Designing a minibinder against a site-specific adenine DNA-methyltransferase

An exposed tyrosine sits amid oily and positively charged neighbours on the target, a site-specific DNA-methyltransferase that modifies adenine. The binder is a 72-residue minibinder with two helices and a short pair of strands between them. Structures and binding outcomes alike are computed here; none has been measured.

Target sequence: MGAGSVFLNTDFSRYILADINNDLISLYNIVKLRTEEYVAEARKLFTPENNHPDVYYQFRTEFNQSQDPFRRALLFLYLNRHGYNGLCRYNLRGEFNVPFWSL
Starting binder sequence: QKEKEKEKEKLKEELLFIALGLIAIDAYEAARRSSGVKVFVIRFDGRDYVFDEETVKKAQKMFDKFLKKIEQ

Modelled complex:
């Protein structure tokens, strides 16, 4: 169960609740509570050298294996930036499975 | 010194909006597939955040701006 709720409104006729991704909630909390540390580590991650498919897939693997909320939050932002069409998608095992997007 | 503290507070607010925007993008894509949703509301941390296509695009642009700043 996520800590937040999403309400969908189509012409103000109804609201639809959708479950919020736990990784997104964790990202928000890390950014809120550890802002300066997050920015410092993000600078090390978002470099021109890391905008490359080999690095992307290594980081995707690391994200899916990591149990550290802070590291997952860093890699989550990276994967959402460099993943295909900005998709955030997981397989049935809960593994992020979006391919690299070379724009 | 006070300018640096003010910049850090702006960065925190920007990052929080980016995080909310990423949540909104995920919810928006799901809603678009299932219905013709034009506006949605995220109720989070005791506040209501209203998103539409323009607000989602703003969050994406702020994300790009943030990345450009940290790549320096």
């Amino acid at each position: 169960m996520g800590a937040g709720s999403v309400f969908l409104n189509t012409d103000f006729s109804r609201y639809i609740l959708a479950d919020i991704n736990n990784d997104l909630i964790s990202l928000y909390n890390i950014v809120k509570l550890r802002t300066e540390e997050y920015v410092a580590e993000a600078r090390k991650l978002f470099t021109p050298e890391n905008n490359h498919p080999d690095v992307y897939y290594q980081f995707r693997t690391e994200f899916n294996q990591s149990q550290d909320p802070f590291r997952r939050a860093l890699l989550f932002l990276y994967l959402n930036r460099h993943g295909y069409n900005g998709l955030c998608r997981y397989n049935l095992r809960g593994e992020f499975n979006v391919p690299f997007w070379s724009l | 010194q006070k300018e640096k503290e003010k910049e850090k507070e702006k960065l925190k607010e920007e990052l929080l909006f980016i995080a909310l925007g990423l949540i909104a993008i995920d919810a928006y894509e799901a809603a678009r597939r299932s219905s013709g949703v034009k506006v949605f509301v995220i109720r989070f941390d005791g506040r209501d955040y209203v998103f539409d296509e323009e607000t989602v695009k703003k969050a994406q642009k702020m994300f790009d701006k943030f990345l450009k700043k940290i790549e320096q």

The tyrosine is the target's Tyr28. In the starting model, the binder's Leu16, Ala19, Leu20 and Phe44 all rest against it. Helix 2 of the binder covers the target's Phe46 and Arg81. Each variant below is made from the incumbent, the best design so far, and replaces it only if it is predicted to bind better.

1. Q: Is it true that tryptophan in place of Val37, in a loop, and arginine in place of Glu71, on helix 2, would leave binding to the target unaffected?
A: Yes, predicted binding is about the same, and the incumbent stays. Val37 only grazes the target's Asn9, whereas Trp37 lies against its Phe7. Glu71 rests on the target's Phe46, but Arg71 just brushes Phe46 and Arg43. The whole pose shifts too. Perhaps the new aromatic contact is offset by the weaker one at 71, where arginine meets a like charge.

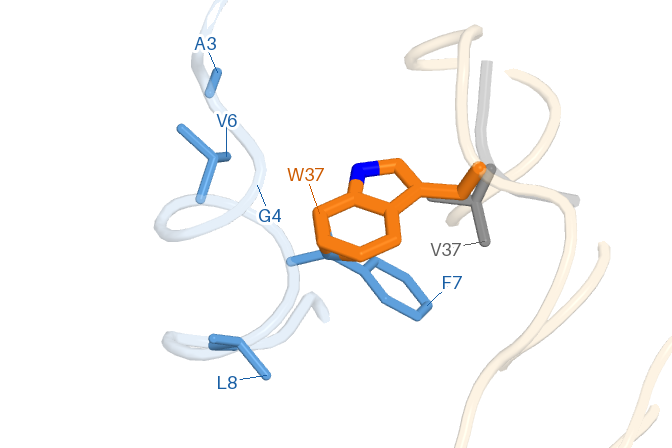
Tryptophan in place of Val37, with the old side chain gray, the new one orange and the target's residues, including Phe7, blue. Dashes in these pictures mark polar contacts in a single prediction; the description keeps to bonds found in a majority of the models.

2. Q: Any binding benefit from phenylalanine in place of Ala19, on helix 1, and tryptophan in place of Ile70, on helix 2?
A: No predicted benefit and no harm, so the incumbent stays. Phe19 keeps the target's Leu27 and adds Val31, Tyr38 and Leu77, but gives up Tyr28. Trp70 keeps Ala42 and Phe46 and adds Val39, Arg43 and Leu77. In the shifted pose, though, the binder's Leu16 leaves Val31, and its Asp45 loses a salt bridge with Lys32. Those losses may cancel what the larger side chains gain.

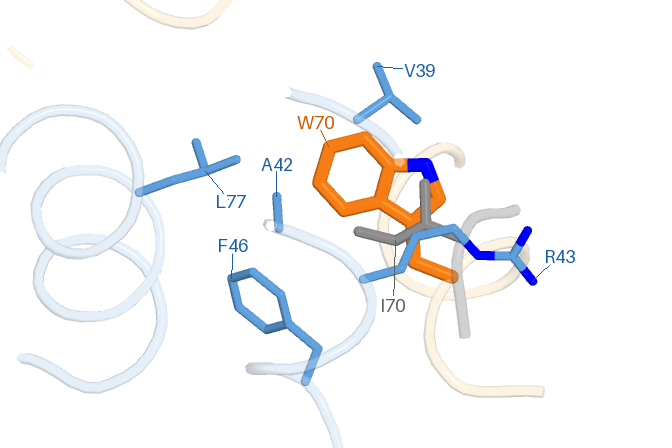
Tryptophan in place of Ile70, with the target's Val39, Ala42, Arg43, Phe46 and Leu77.

3. Q: Can three swaps on helix 1, phenylalanine in place of Leu11 and tyrosine in place of both Leu16 and Leu22, be regarded as beneficial for engagement of the target?
A: No, the trio is predicted to be detrimental, and the incumbent stays. There, Leu11 sits on the target's Val39, Leu16 on Tyr28, Val31 and Lys32, and Leu22 lightly touches Leu24, Leu27 and Leu77. The model finds no binding pose it trusts for the variant, so its contacts are unknown. Three bulkier rings on one helix may simply be too much to fit, but the swaps can't be told apart.

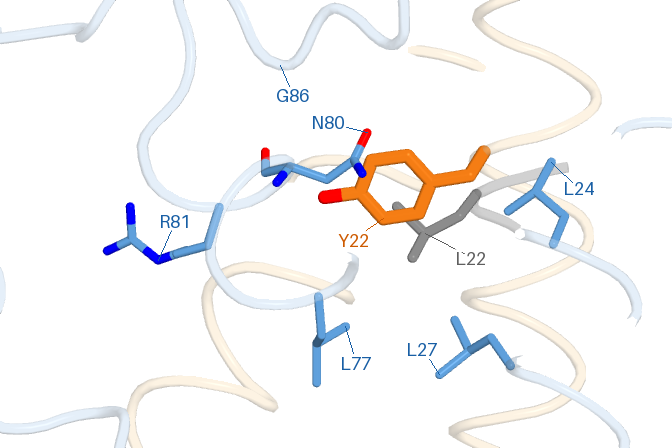
Tyrosine in place of Leu22, with target residues including Leu24, Leu27, Leu77 and Asn80.

4. Q: Is it true that alanine in place of Leu16, tyrosine in place of Leu22 and leucine in place of Phe40, on strand 1, would leave binding unaffected?
A: No, binding is predicted to drop, and the incumbent stays. Again the model settles on no reliable pose. Leu16 is the best connected of the three, covering the target's Tyr28, Val31 and Lys32; alanine is probably too small to do so. Leu22 makes only light contact, and Phe40 none that lasts. Blame stays shared, since Tyr22 is present here as it was in the previous variant.

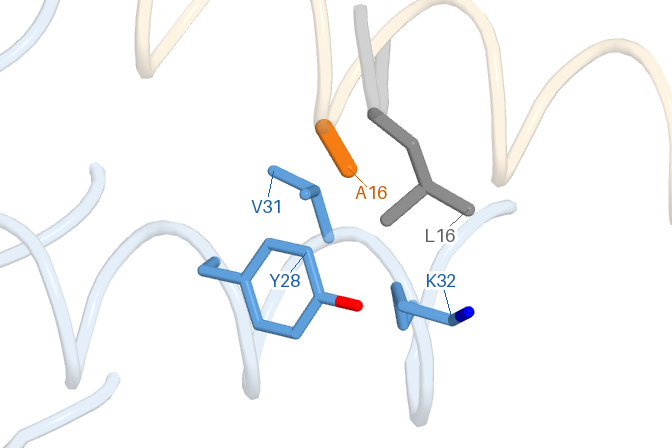
Alanine in place of Leu16, with the target's Tyr28, Val31 and Lys32.

5. Q: Any binding benefit from tyrosine in place of Ile70 alone?
A: None; it's a predicted liability, and the incumbent stays. Ile70 nestles against the target's Ala42 and Phe46, and with tyrosine the model loses confidence in the pose. As the only swap, Tyr70 carries the result. Size alone is a poor explanation, because the larger Trp70 was tolerated alongside Phe19. The contacts don't settle why.

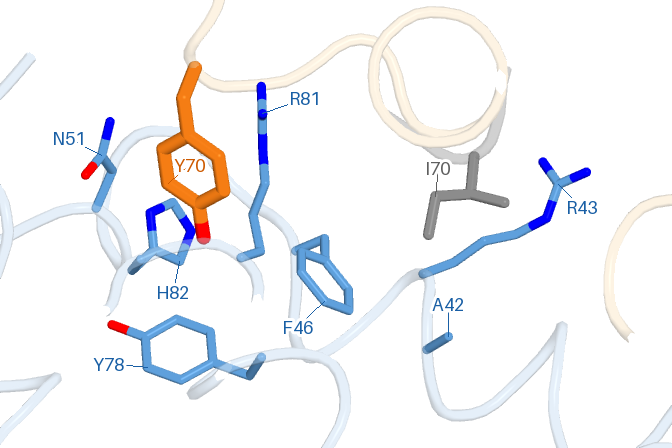
Tyrosine in place of Ile70, laid onto the earlier design's pose, with target residues including Ala42, Arg43, Phe46 and Arg81.

6. Q: Can leucine in place of Lys8, isoleucine in place of Leu22 and phenylalanine in place of Ile23, all on helix 1, be regarded as beneficial?
A: Yes, the trio is predicted to be beneficial and becomes the new incumbent. Lys8 gives up its salt bridge with the target's Glu36, but Leu8 rests on Thr35 and Glu36. Ile22 now lies against Asn80, and Phe23 keeps Ile20 and Leu24 while adding Ala18. Elsewhere, the binder's Asp26 gains a salt bridge with Arg89. Broader nonpolar contact probably helps, though no single swap can claim the credit.

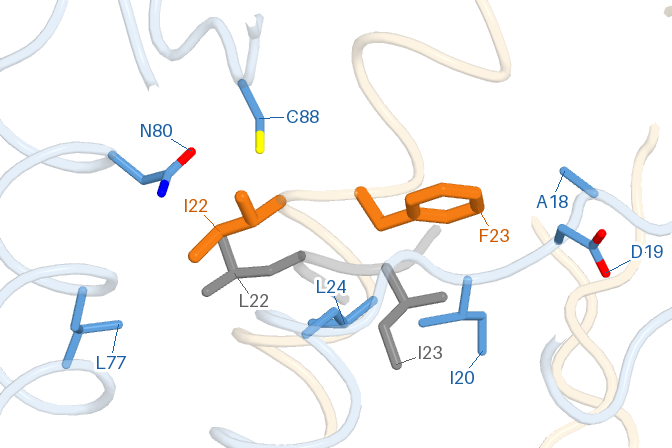
Phenylalanine in place of Ile23 and isoleucine in place of Leu22, with target residues including Ala18, Ile20, Leu24 and Asn80.

7. Q: Is it true that aspartate in place of Lys12 and glutamate in place of Leu15, both on helix 1, would leave binding unaffected?
A: No, binding is predicted to drop, and the incumbent stays. Its Lys12 lies along the target's Val31, Lys32 and Thr35, and its Leu15 against Val31 and Tyr38. The variant has no trustworthy pose. An acid in place of Leu15 is likely to sit badly against oily Val31, but the two swaps aren't separated.

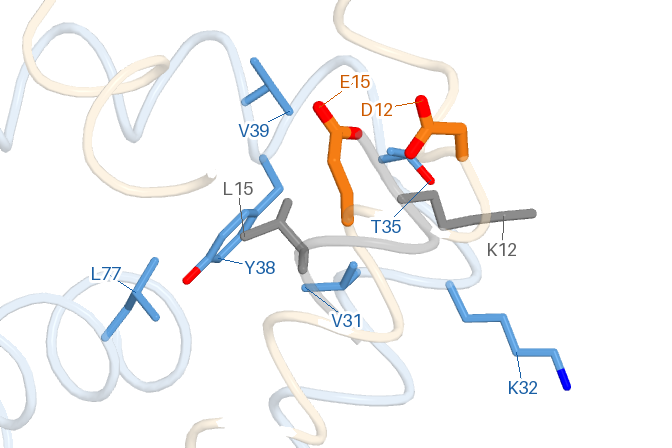
Aspartate in place of Lys12 and glutamate in place of Leu15, laid onto the earlier design's pose, with target residues including Val31, Lys32, Thr35 and Tyr38.

8. Q: Any binding benefit from isoleucine in place of Leu11, arginine in place of Ala19 and methionine in place of Ile70?
A: None; the trio is predicted to be a severe liability, and the incumbent stays. Leu11 rests on the target's Val39, Ala19 on Leu27, and Ile70 on Ala42, Arg43 and Phe46, with a backbone hydrogen bond to Arg43. No dependable pose survives. Arginine's long, charged side chain seems ill suited to Leu27, but the other two swaps may share the damage.

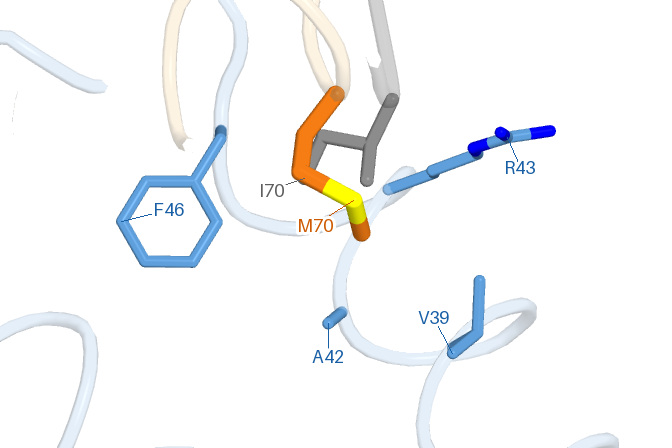
Methionine in place of Ile70, with the target's Val39, Ala42, Arg43 and Phe46.

9. Q: Can valine in place of Leu20, on helix 1, and isoleucine in place of Phe44, on strand 1, be regarded as beneficial?
A: Yes, the pair is predicted to be beneficial and becomes the new incumbent. Leu20 merely skims the target's Leu24, while Val20 settles against Tyr28. Ile44 keeps Ile25 and Tyr28 but drops Ile20. As the pose shifts, the binder's Phe23 trades Ile20 for Asn21 and Phe76. Smaller side chains may fit better around Tyr28, though the swaps are untested singly.

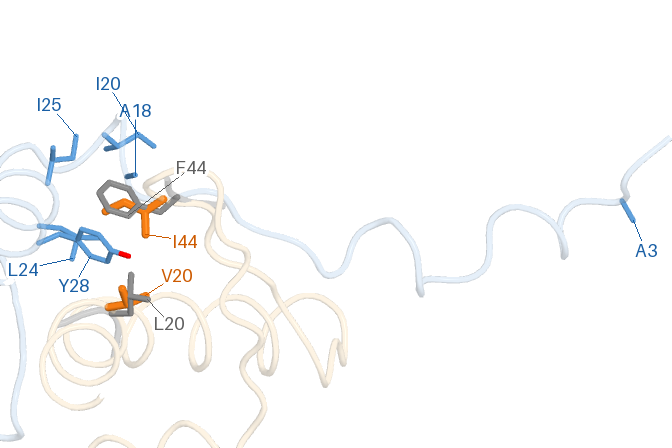
Isoleucine in place of Phe44 and valine in place of Leu20, with target residues including Ile20, Leu24, Ile25 and Tyr28.

10. Q: Is it true that valine in place of Phe40, on strand 1, and isoleucine in place of Leu67, on helix 2, would leave binding unaffected?
A: No, binding is predicted to rise, and this variant becomes the incumbent. Phe40 has only glancing contact with the target's Ser13, Arg14 and Tyr15, and Val40 has none that is steady. Ile67 keeps Phe46 and Arg81 and adds Leu77. That extra nonpolar contact may help, but the pose also shifts, and the credit belongs to the pair.

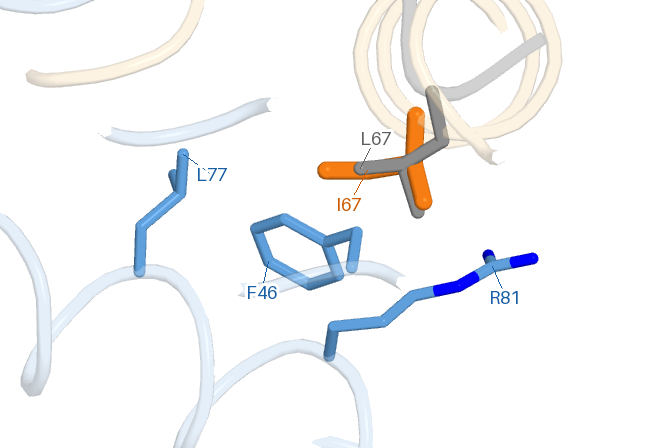
Isoleucine in place of Leu67, with the target's Phe46, Leu77 and Arg81.

11. Q: Any binding benefit from lysine in place of Leu15 and serine in place of Ile70?
A: None; the pair is predicted to be a severe liability, and the incumbent stays. Leu15 rests on the target's Val31, and Ile70 on Ala42, Arg43 and Phe46. The model can't place the variant with confidence. Both swaps put a polar side chain where an oily one meets the target, which is the likely problem, though their shares are unknown.

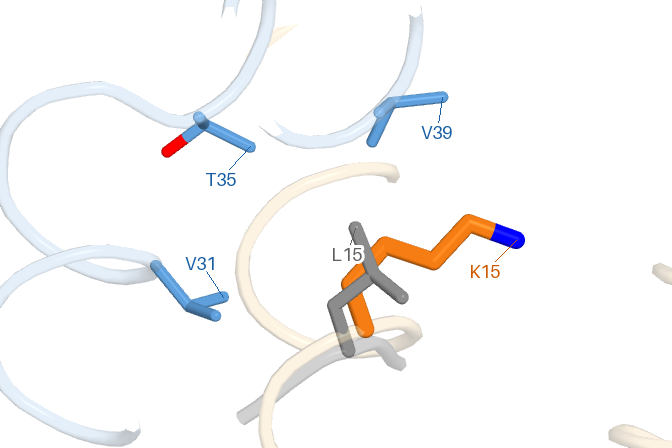
Lysine in place of Leu15, with the target's Val31, Thr35 and Val39.

12. Q: Can tyrosine in place of Lys12 and valine in place of Ala27, both on helix 1, be regarded as beneficial?
A: No, the pair is predicted to be detrimental, and the incumbent stays. Tyr12 touches the same target residues as Lys12, namely Lys32 and Thr35. Val27 grazes Val6, where Ala27 has no steady contact. Nothing in these contacts accounts for the drop.

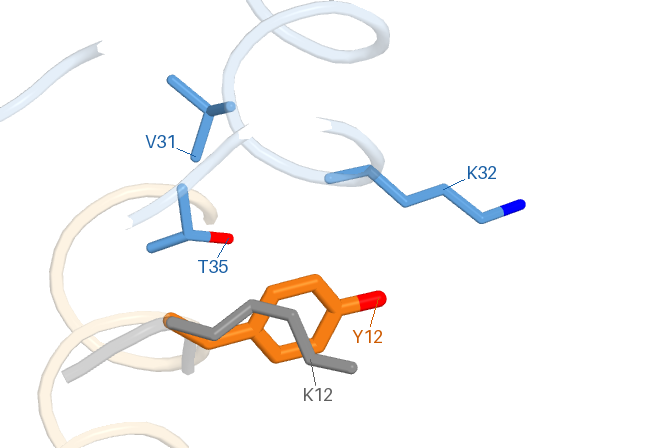
Tyrosine in place of Lys12, with the target's Val31, Lys32 and Thr35.

13. Q: Is it true that isoleucine in place of Leu11, valine in place of Ile42 and leucine in place of Ile44 would leave binding unaffected?
A: Yes, predicted binding is about the same, and the incumbent stays. Ile11 only skims the target's Thr35 and Val39, which Leu11 holds more firmly. Val42 gains Ile20, while Leu44 keeps Tyr28 but loses Ile25. These are exchanges among similar oily side chains, so small gains and losses may balance.

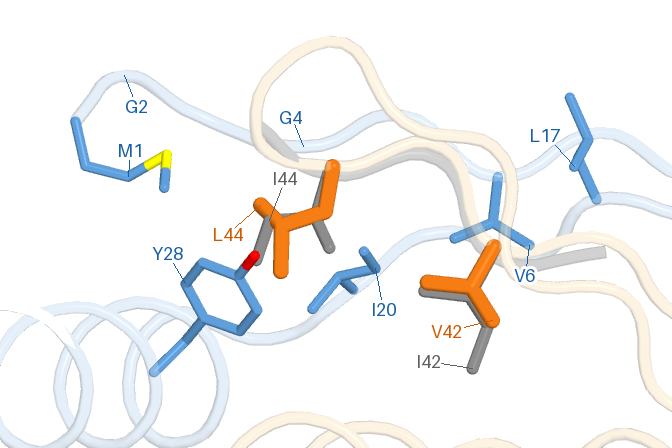
Leucine in place of Ile44 and valine in place of Ile42, with target residues including Leu17, Ile20 and Tyr28.

14. Q: Any binding benefit from glutamine in place of Ile22 and tyrosine in place of Ile67?
A: None; the pair is a predicted liability, and the incumbent stays. Gln22 still lies against the target's Asn80. Tyr67 keeps Phe46 and Arg81 but loses Leu77, and the binder's Leu11 and Arg43 lose contacts with Thr35 and Phe7. Weaker nonpolar contact may be the cause, but the swaps aren't separated.

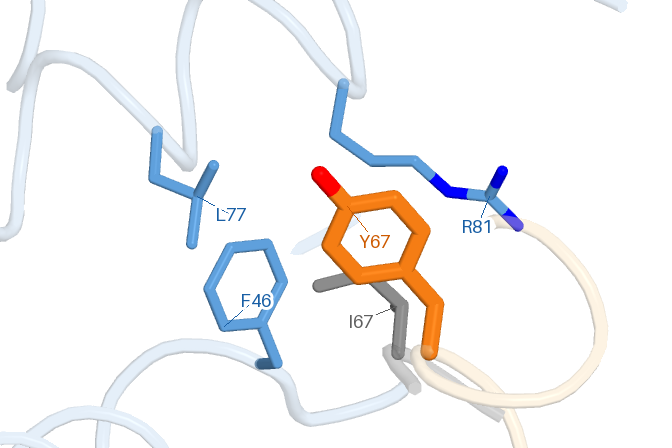
Tyrosine in place of Ile67, with the target's Phe46, Leu77 and Arg81.

15. Q: Can arginine in place of Ala59, on helix 2, be regarded as beneficial?
A: Yes, it is predicted to be beneficial and becomes the new incumbent. Ala59 has no steady contact, whereas Arg59 forms a hydrogen bond with the target's Asn80. Ile22 also gains Leu77, though Ile67 loses it. As a lone swap, Arg59 earns the credit, probably because a long polar side chain can reach a polar partner that alanine can't.

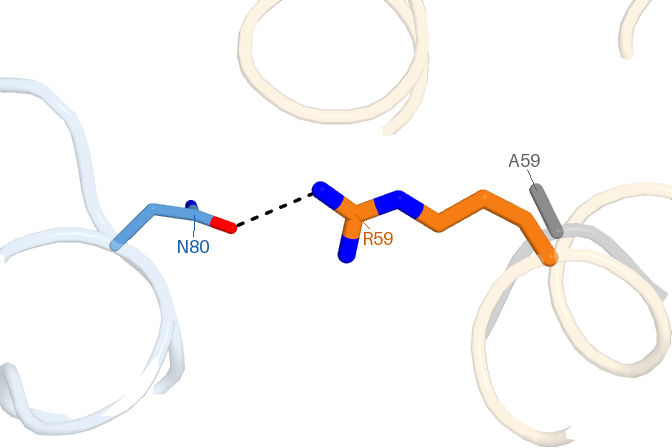
Arginine in place of Ala59, with the target's Asn80.

16. Q: Is it true that asparagine in place of Glu71 would leave binding unaffected?
A: No, binding is predicted to drop, and the incumbent stays. Glu71 lightly touches the target's Phe46, Thr47 and Pro48. The side chain of Asn71 instead forms a hydrogen bond with the backbone of Phe46. That looks like an improvement, so the contacts leave the drop unexplained.

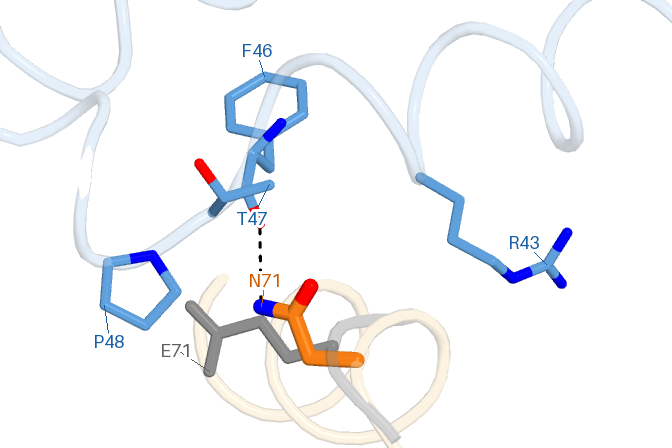
Asparagine in place of Glu71, with the target's Arg43, Phe46, Thr47 and Pro48.

17. Q: Any binding benefit from glutamate in place of Val39, in a loop?
A: No predicted benefit and no harm, so the incumbent stays. Val39 just brushes the target's Arg14 and Tyr15. Glu39 forms a salt bridge with Arg14, as opposite charges should, along with backbone hydrogen bonds to Ser13 and Tyr15. The binder's Phe23 loses Asn21, but the contacts don't show why so many additions yield nothing.

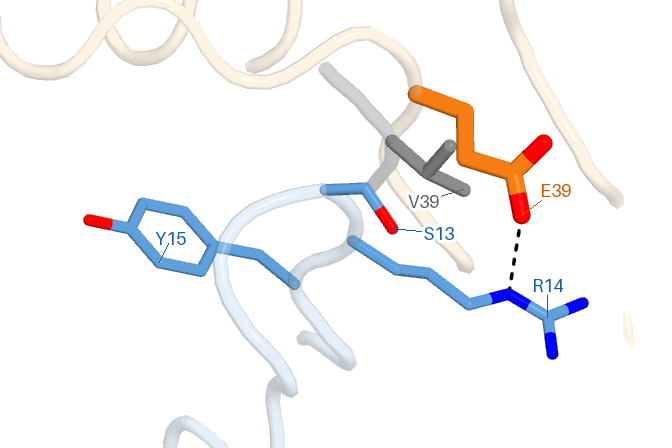
Glutamate in place of Val39, with the target's Ser13, Arg14 and Tyr15.

The overall best is therefore the variant with Arg59, which also carries Leu8, Val20, Ile22, Phe23, Val40, Ile44 and Ile67. It is predicted to bind far better than the starting design, and its modelled interface is confident.

Final binder sequence: QKEKEKELEKLKEELLFIAVGIFAIDAYEAARRSSGVKVVVIRIDGRDYVFDEETVKKRQKMFDKFIKKIEQ

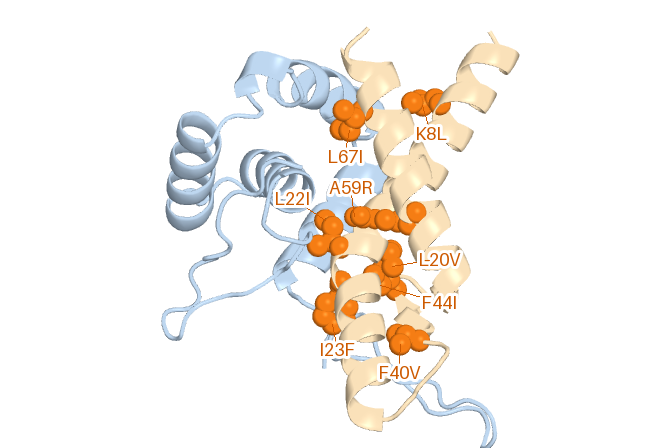
The whole final complex, with the target pale blue, the binder pale orange and the side chains that differ from the start as orange spheres.

What does this target want from a binder? The predictions favor an oily face on helix 1: Leu11, Leu15, Leu16, Val20, Ile22 and Phe23, running along the target's Val39, Val31, Tyr28, Leu77 and Leu24. Ile44 adds to the cover over Tyr28. On helix 2, Ile67 and Ile70 serve Phe46, and isoleucine is the safest choice at 70: tyrosine fails there alone, while serine and methionine appear only in failing combinations. Charged or polar side chains suit the edges, where Asp26 pairs with Arg89, Asp45 with Lys32, Asp64 with Arg81, and Arg59 reaches Asn80. The predictions advise against charge at 15 and tyrosine at 22, though both were tried only alongside other swaps, and against asparagine at 71, which fails alone. Added contacts are no guarantee: Trp70 with Phe19, and Glu39 by itself, gain many and improve nothing.